# Shaping a minibinder for a TetR family regulator

The target is a TetR family transcriptional regulator from Micromonosporaceae.

Target sequence: MFMTQMTKDDWFRVASRQLVEHGEQGLTLAALTSAAGVTQGSFYHHFGGQAGFVEAFLAHLAARAFIDVSAAADEDSTTPAGARRALRRLVEIIAAEDLELEAAVRRWSQSNARVAEVVAEIDSRRGELLGRLFLVATGDPSRAAHLTRLNGTFYLGAVHSRPVVQGEEYARMARDLERLIEPPEATP

Starting minibinder: MSVVEEFFEIWEELLEAFDKVVKAMSKNPANPEAQKQVKKEFKEAIKEINKEVKKVVKKNRKS

Predicted complex (target, then binder):
Amino acid sequence: MFMTQMTKDDWFRVASRQLVEHGEQGLTLAALTSAAGVTQGSFYHHFGGQAGFVEAFLAHLAARAFIDVSAAADEDSTTPAGARRALRRLVEIIAAEDLELEAAVRRWSQSNARVAEVVAEIDSRRGELLGRLFLVATGDPSRAAHLTRLNGTFYLGAVHSRPVVQGEEYARMARDLERLIEPPEATP
Amino acid sequence: MSVVEEFFEIWEELLEAFDKVVKAMSKNPANPEAQKQVKKEFKEAIKEINKEVKKVVKKNRKS
């Protein structure tokens, strides 16, 4: 019996799992429909073809990226103390993300130009918000630019590590990095 | 405009709203009532932006 009630979100969950486990080859029409237990006609009905699927899946990933980042920013983020709290919330949000999926998406971008374009744009938007938070927190444009690049480099290092640095390990490393770059107190 | 690009436009709106509030806050450093009002306006802007996100997410899930 086929599952004729699959939503687009069901498809995105299947695709995410397929991408992590099998890479780009897991996202072929045959691989996706086999994994979902449905016909190729059903796939075409939902997406109009492979290109339509890729666009919808990329939109899904972009939405998740926006929602996660925007959850860290609130009305208090526009003050130095609030910006520092927002930066710490970002660490917790990222630690809770599926960074295995993030790593798989970035591997996929190496062989798909549209994916590369979208990933680069997401990275750019994240960097712009992060830079603004660091600027509010530090009051120093040069330091904010440096910390933005340091944070982005650390994130990419975590994503491309084997095994992926995620969860509590990610959060602990991020906190240790924060302590190492903060000025020492004028004591002992 | 693709759904992906719609999200990037919404992202730009968030950045613009943030910049406006930070500028307004820096012009009112010793005025708690003005700061409170500016923060309230930013909170409203975030709510509206989140409504836009939900509409675009729903659009991507349809058909």
């Amino acid at each position: 019996m086929f599952m004729t009630q699959m939503t687009k979100d069901d498809w995105f969950r299947v695709a995410s799992r397929q991408l992590v486990e099998h890479g780009e080859q897991g996202l072929t029409l045959a691989a996706l429909t086999s994994a979902a237990g449905v016909t190729q006609g059903s796939f075409y009905h939902h997406f109009g073809g492979q290109a339509g699927f890729v666009e919808a899946f990329l939109a899904h990933l972009a939405a998740r990226a926006f929602i996660d980042v925007s959850a860290a920013a609130d009305e208090d983020s526009t003050t130095p103390a609030g910006a520092r709290r927002a930066l710490r919330r970002l660490v917790e949000i990222i630690a809770a993300e599926d960074l295995e999926l993030e790593a798989a998406v970035r591997r996929w971008s190496q062989s798909n130009a549209r994916v590369a374009e979208v990933v680069a744009e997401i990275d750019s938007r994240r960097g712009e918000l992060l830079g603004r938070l660091f600027l509010v927190a530090t009051g120093d444009p040069s330091r904010a630019a440096h910390l933005t690049r340091l944070n982005g480099t650390f994130y990419l290092g975590a994503v491309h590590s084997r095994p992926v640095v995620q969860g509590e390990e990610y959060a602990r490393m991020a906190r240790d990095l924060e302590r190492l770059i903060e000025p020492p107190e004028a004591t002992p | 405009m693709s759904v992906v690009e719609e999200f990037f436009e919404i992202w730009e709106e968030l950045l613009e709203a943030f910049d406006k509030v930070v500028k307004a806050m820096s012009k009112n450093p010793a005025n708690p009532e003005a700061q409170k009002q500016v923060k309230k306006e930013f909170k409203e802007a975030i709510k509206e932006i989140n409504k836009e996100v939900k509409k675009v997410v729903k659009k991507n899930r349809k058909s």

Every structure here is a computed model of target and binder together, so every binding outcome is a prediction rather than a measurement.

## 1. Binder positions 8, 10, 22 and 61

True or false: F8->Q, I10->L, V22->P and R61->M together strengthen binding. False; predicted binding gets weaker. In the binder's first helix, F8 lies against target E121, I122 and R125, whereas glutamine hydrogen-bonds to R125 but leaves I122. L10 still meets target F66. Proline, a likely helix breaker, loses V22's contacts with target T78 and V136. In the second helix, M61 forfeits a salt bridge to target D9.

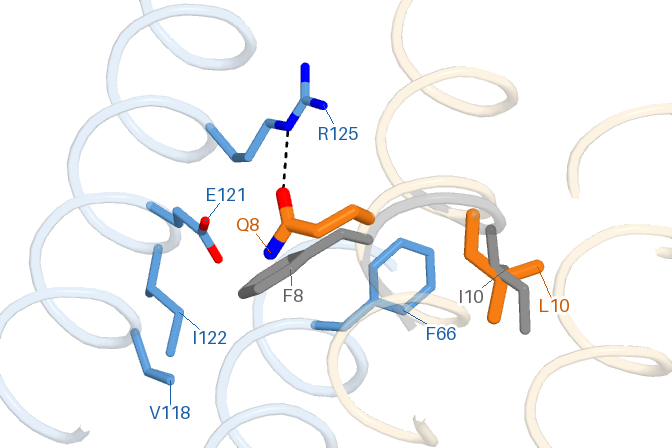
F8->Q and I10->L beside target F66, E121, I122 and R125, with old side chains gray, new ones orange and target residues blue. Here and below, any dashes link polar atoms that lie close in one sampled model; the description keeps to bonds found in a majority of the models.

## 2. Binder positions 3, 7, 12 and 15

Would a variant with V3->Y, F7->W, E12->K and L15->F bind less well than the running best? Yes, far less well, by prediction. All four lie in the first helix. W7 and F15 touch more of the target, but Y3 only grazes target A59, and K12 loses the salt bridge to target R125. Placing lysine near that arginine may contribute.

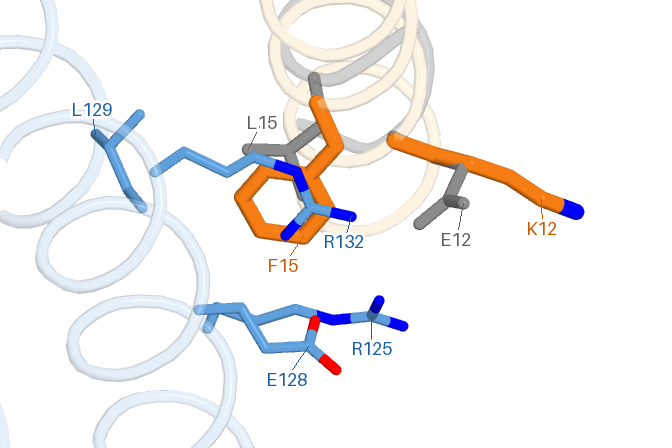
L15->F and E12->K near target R125, E128, L129 and R132.

## 3. Binder positions 8, 11, 60 and 61

Are F8->L, W11->F, N60->L and R61->E predicted to strengthen or weaken binding? Neither; predicted binding stays about the same, so the starting design stays. Phenylalanine keeps most of W11's contacts, with target F66, V69, R125 and R126, suggesting that a smaller ring suffices. L8 leaves target I122, and the swaps at 60 and 61 shed hydrogen bonds and a salt bridge without apparent net cost.

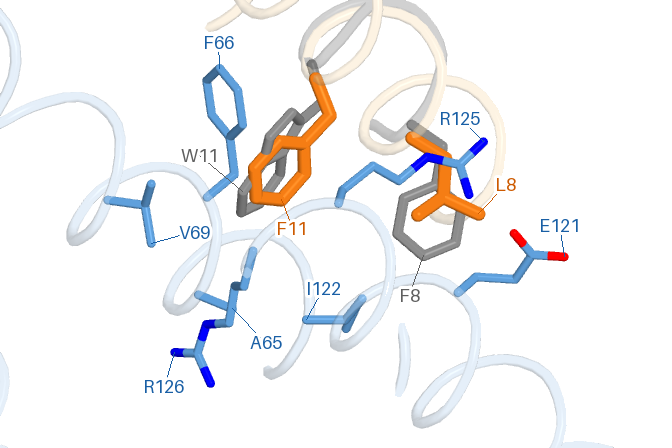
W11->F and F8->L among target F66, V69, E121, R125 and R126.

## 4. Binder positions 5, 46 and 60

True or false: E5->Q, I46->M and N60->L strengthen binding. False; computed binding is essentially unchanged, and none is kept. Neutral Q5 loses the salt bridge to target R114, and M46, in the second helix, leaves target D74. Near that helix's end, L60 nestles against target F12, A56, A59 and H60, perhaps offsetting those losses.

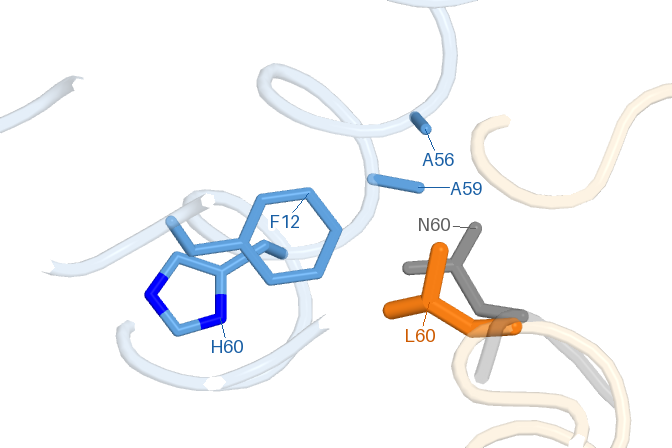
N60->L beside target F12, A56, A59 and H60.

## 5. Binder positions 22, 42, 50 and 61

Would V22->K, F42->L, N50->Q and R61->I leave binding weaker than in the running best? Yes, the prediction is weaker. K22 abandons target T78 and V136. On the second helix, F42 covers target loop residues D74 and E75, but the smaller leucine reaches only E75. Position 50 had little contact to lose, and I61 cannot pair with target D9. Thinner packing along the loop is a plausible cause.

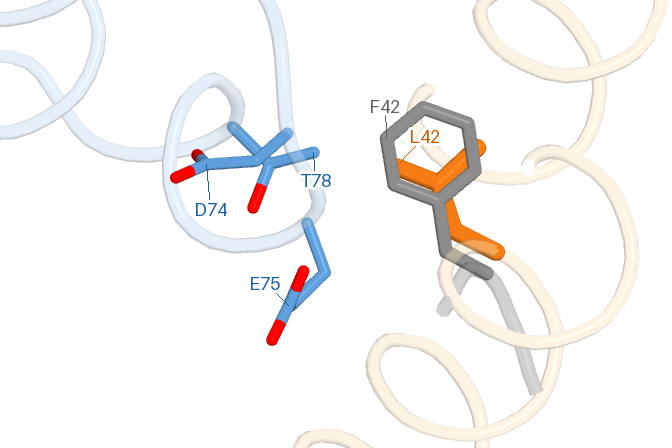
F42->L near target D74, E75 and T78.

## 6. Binder positions 21, 46 and 61

Are V21->S, I46->L and R61->E predicted to strengthen or weaken binding? They are predicted to strengthen it, and all three enter the running best. In the first helix, serine keeps valine's contact with target T78 and adds a hydrogen bond, which may suit that polar loop residue. L46 still rests on target D74. E61 replaces a salt bridge to target D9 with neighboring negative charges, so its contacts do not explain the gain.

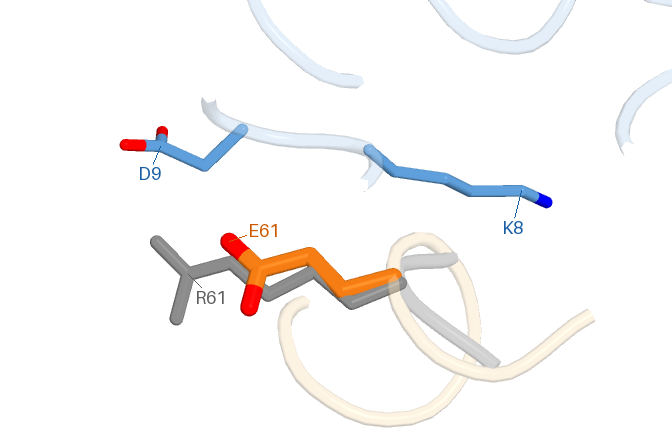
R61->E beside target K8 and D9.

## 7. Binder positions 14, 18, 22 and 39

True or false: L14->M, F18->E, V22->Y and K39->V strengthen binding. False; modelled binding gets much weaker. F18, in the first helix, sits among target S77, T78, R132, L133 and V136, while glutamate retains only R132, probably leaving a partly nonpolar pocket unfilled. V39, in the second helix, loses the salt bridge to target D76. M14 reaches target L129, and Y22 moves from target T78 to R132 and L135.

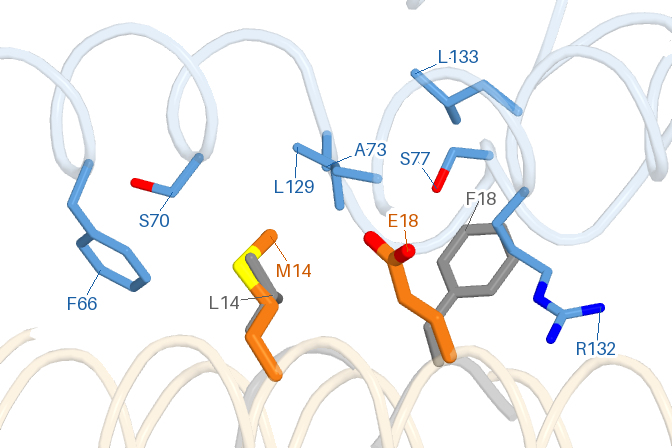
F18->E and L14->M near target F66, S77, L129, R132 and L133.

## 8. Binder positions 4, 7 and 60

Would the V4->I, F7->L and N60->Q variant bind less well than the running best? No, it is expected to bind about as well, and it is not adopted. I4 meets the same target residues as valine: L58, A59 and V118. L7 stays on target A63 and adds A62, while Q60 preserves asparagine's hydrogen bonds. Similar chemistry seems to do similar work.

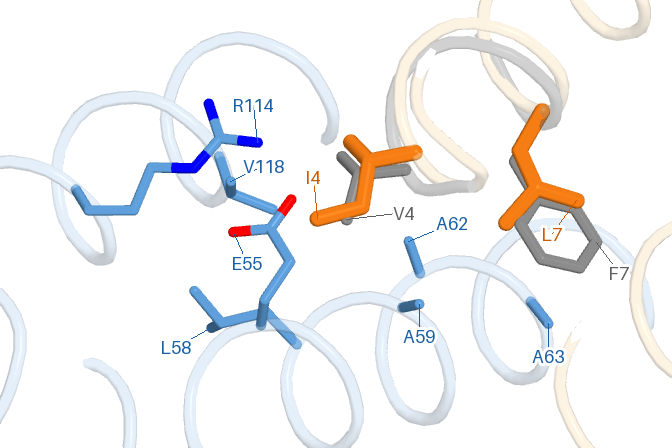
V4->I and F7->L against target L58, A59, A62, A63 and V118.

## 9. Binder positions 3, 11 and 57

Are V3->F, W11->Q and V57->F predicted to strengthen or weaken binding? They are predicted to weaken it. Glutamine hydrogen-bonds to the backbone of target R125 but loses tryptophan's contacts with V69 and R126. A slim polar chain probably fills this space less well than a ring. F3 merely brushes target A59, while F57, in the second helix, settles on target A63.

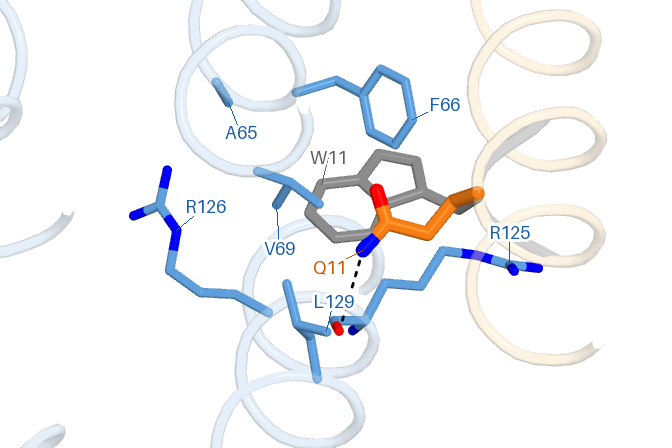
W11->Q among target F66, V69, R125 and R126.

## 10. Binder positions 10, 14, 39 and 46

True or false: I10->K, L14->I, K39->H and L46->E strengthen binding. False; predicted binding falls sharply. K10 and I14 both still touch target F66. However, E46 puts a negative charge where leucine rested on target D74, and H39 has a hydrogen bond in place of lysine's salt bridge to target D76. Both changes probably suit this acidic loop poorly. Binder S21 also loses target T78.

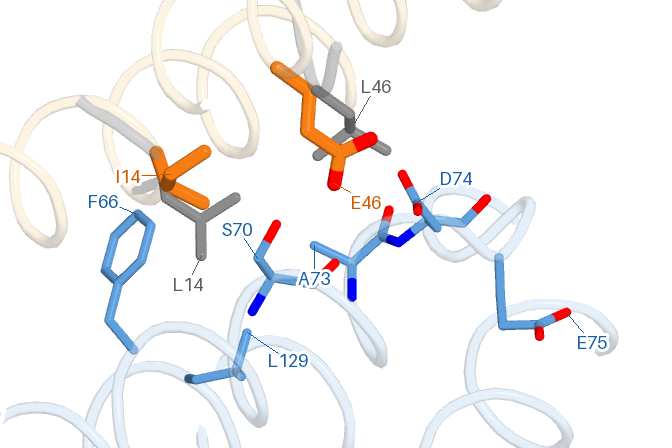
L46->E and L14->I near target F66, D74 and E75.

## 11. Binder positions 11, 12, 50 and 53

Would W11->F, E12->D, N50->D and V53->N bind less well than the running best? No, the variant is predicted to bind better, and all four swaps carry forward. F11 keeps tryptophan's neighbors and adds target L129. The shorter D12 retains the salt bridge to target R125 without sitting close to E128, which may ease repulsion. In the second helix, D50 has no lasting contact, and N53 keeps target I67 but leaves F66. No single swap can claim the credit.

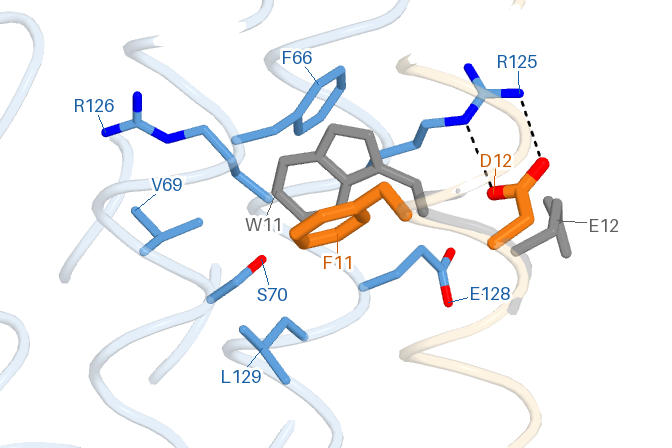
W11->F and E12->D near target F66, R125, E128 and L129.

## 12. Binder positions 7, 11 and 60

Are F7->Y, F11->Q and N60->W predicted to strengthen or weaken binding? They are predicted to weaken it greatly. Q11 loses target V69, R126 and L129, echoing step 9. Y7 keeps target A63 but leaves A59 and F66, so the first helix probably seals less nonpolar surface. W60 finds target F12 and H60 while giving up a hydrogen bond to A56.

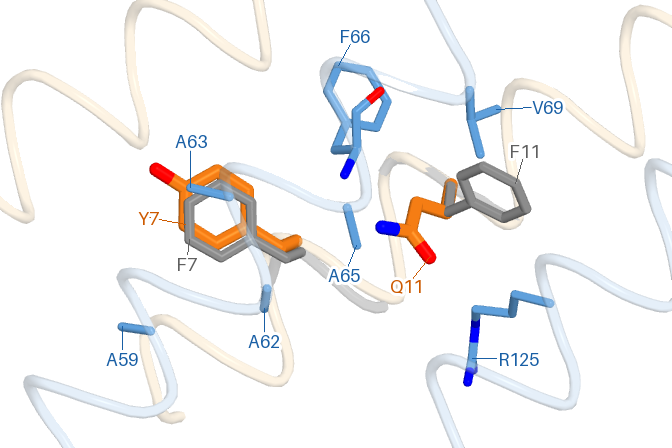
F11->Q and F7->Y near target A59, A63, F66, V69 and R125.

## 13. Binder positions 3, 7 and 8

True or false: V3->F, F7->I and F8->L strengthen binding. False; the prediction hardly moves, and the running best stands. F3 again only skims target A59. I7 covers target A59, A62 and A63, and L8 stays on target E121 and R125. Both leave target F66, but binder I10 and L14 now touch it, which may compensate.

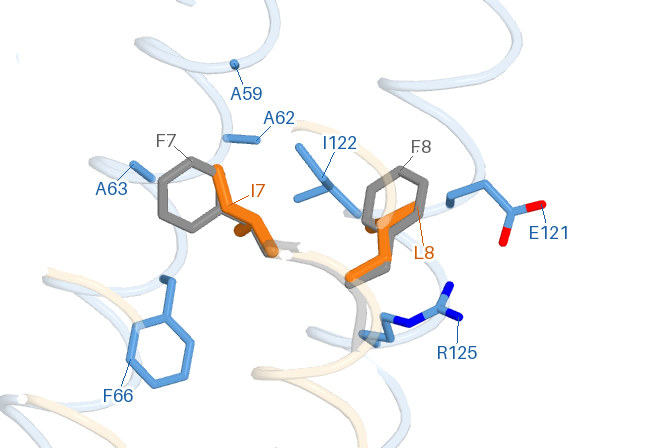
F8->L and F7->I beside target A59, A63, F66, E121 and R125.

## 14. Binder positions 3, 15 and 61

Would V3->A, L15->K and E61->R bind less well than the running best? Yes, the computed loss is large. K15 gains a salt bridge to target E128, and R61 restores one to target D9, so added charge pairs are no guarantee. Lysine may pay for carrying its charge into leucine's place beside target L129 and R132, and the small A3 scarcely reaches target A59. The contacts leave the size of the loss unexplained.

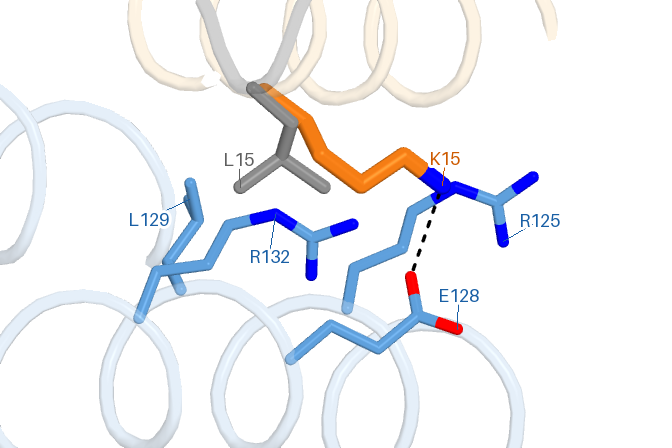
L15->K among target R125, E128, L129 and R132.

## 15. Binder positions 18, 43 and 61

Are F18->S, K43->L and E61->Y predicted to strengthen or weaken binding? They are predicted to weaken it greatly. The variant cannot be placed reliably on the target, so its contacts are unknown. Serine is far too small to replace F18 against target L133 and V136, making it a likely suspect. L43 also removes a positive charge beside target E75, and Y61 adds bulk near target D9.

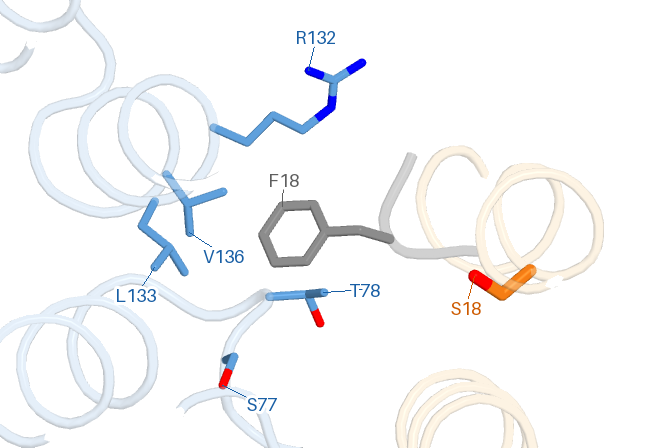
F18->S laid onto the earlier design's pose, near target S77, T78, R132, L133 and V136.

## 16. Binder positions 14, 15, 25 and 63

True or false: L14->F, L15->T, M25->Y and S63->R strengthen binding. False; modelled binding gets weaker. F14 trades target S70 for F66, V69, A73 and L129, but binder F7 and F8 lose F66, possibly displaced. The short T15 keeps only target R132, surrendering E128 and L129. Y25 leans on target T79, and R63, at the binder's tail, remains only lightly in touch.

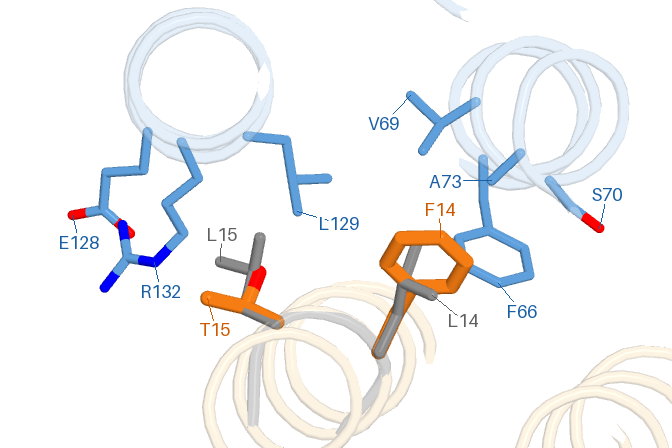
L14->F and L15->T near target F66, V69, E128, L129 and R132.

## 17. Binder positions 11, 18 and 53

Would F11->R, F18->Y and N53->D bind less well than the running best? Yes, far less well in the prediction, and the binder shifts on the target. R11 brings positive charge beside target R125 and loses V69, R126 and L129. Y18 retains only target S77 and L133, perhaps because its hydroxyl fits the pocket poorly. D53 lets go of target I67.

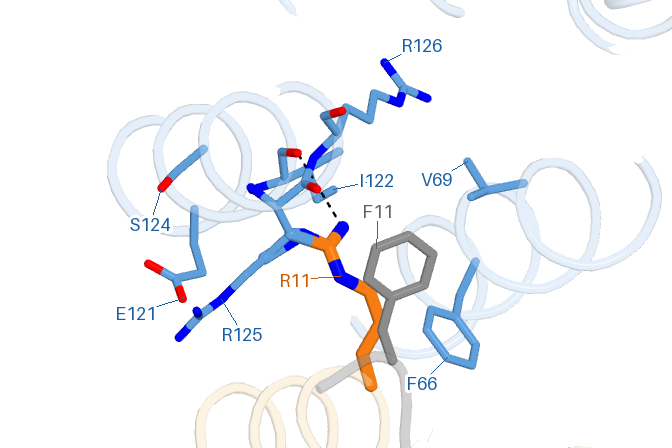
F11->R among target F66, V69, R125 and R126.

## 18. Binder positions 8, 11, 60 and 61

Are F8->M, F11->I, N60->P and E61->G predicted to strengthen or weaken binding? They are predicted to weaken it greatly. M8 stays well surrounded, but I11 reaches only target F66 and R125, suggesting that nonpolar character alone cannot replace the ring. P60 loses the hydrogen bonds to target K8 and A56, and together with G61 it may unravel the second helix's end.

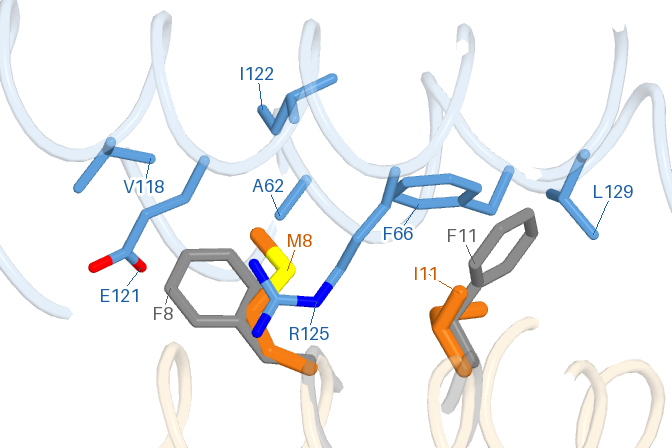
F8->M and F11->I near target F66, E121, I122, R125 and L129.

## What the predictions favor

The overall best design comes from step 11 and carries W11->F, E12->D, V21->S, I46->L, N50->D, V53->N and R61->E. It is predicted to bind far better than the start, with a confidently modelled interface.

Final minibinder: MSVVEEFFEIFDELLEAFDKSVKAMSKNPANPEAQKQVKKEFKEALKEIDKENKKVVKKNEKS

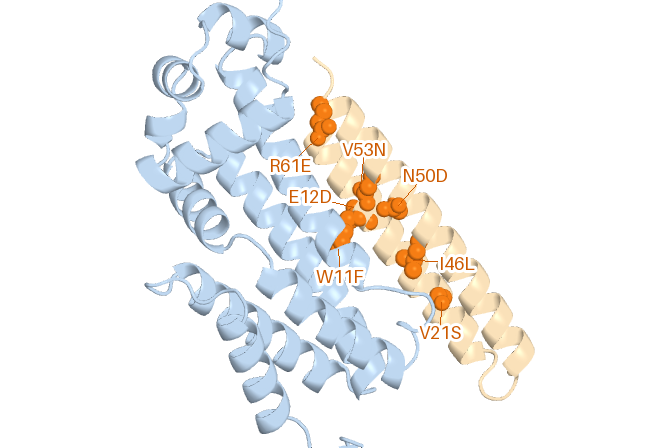
The whole final complex, with the target pale blue, the binder pale orange and side chains that differ from the start as orange spheres.

Because swaps always come in groups, these preferences are inferences. The binder's first helix appears to carry the interface. The predictions favor an aromatic ring at 11, against target F66, V69 and L129, phenylalanine at 18 beside target L133 and V136, and leucine at 15 between them. Every variant replacing L14 or V22 also fares worse. Positions 4, 7 and 8 seem more forgiving, accepting isoleucine at 4, leucine or isoleucine at 7 and leucine at 8.

Around this core, the best design sets acidic D12 and D19 against target R125 and R132, and S21 against target T78. Its second helix meets the target's acidic D74 to D76 loop with lysines at 39 and 43 and nonpolar F42 and L46. Position 60 tolerates leucine or glutamine, and glutamate at 61 is retained although its contacts do not show why.

The predictions discourage small, polar or charged replacements at 11, 15 and 18, positive charge facing target R125, negative charge facing target D74, and proline within either helix. Above all, they favor keeping the nonpolar core filled over adding salt bridges at its expense.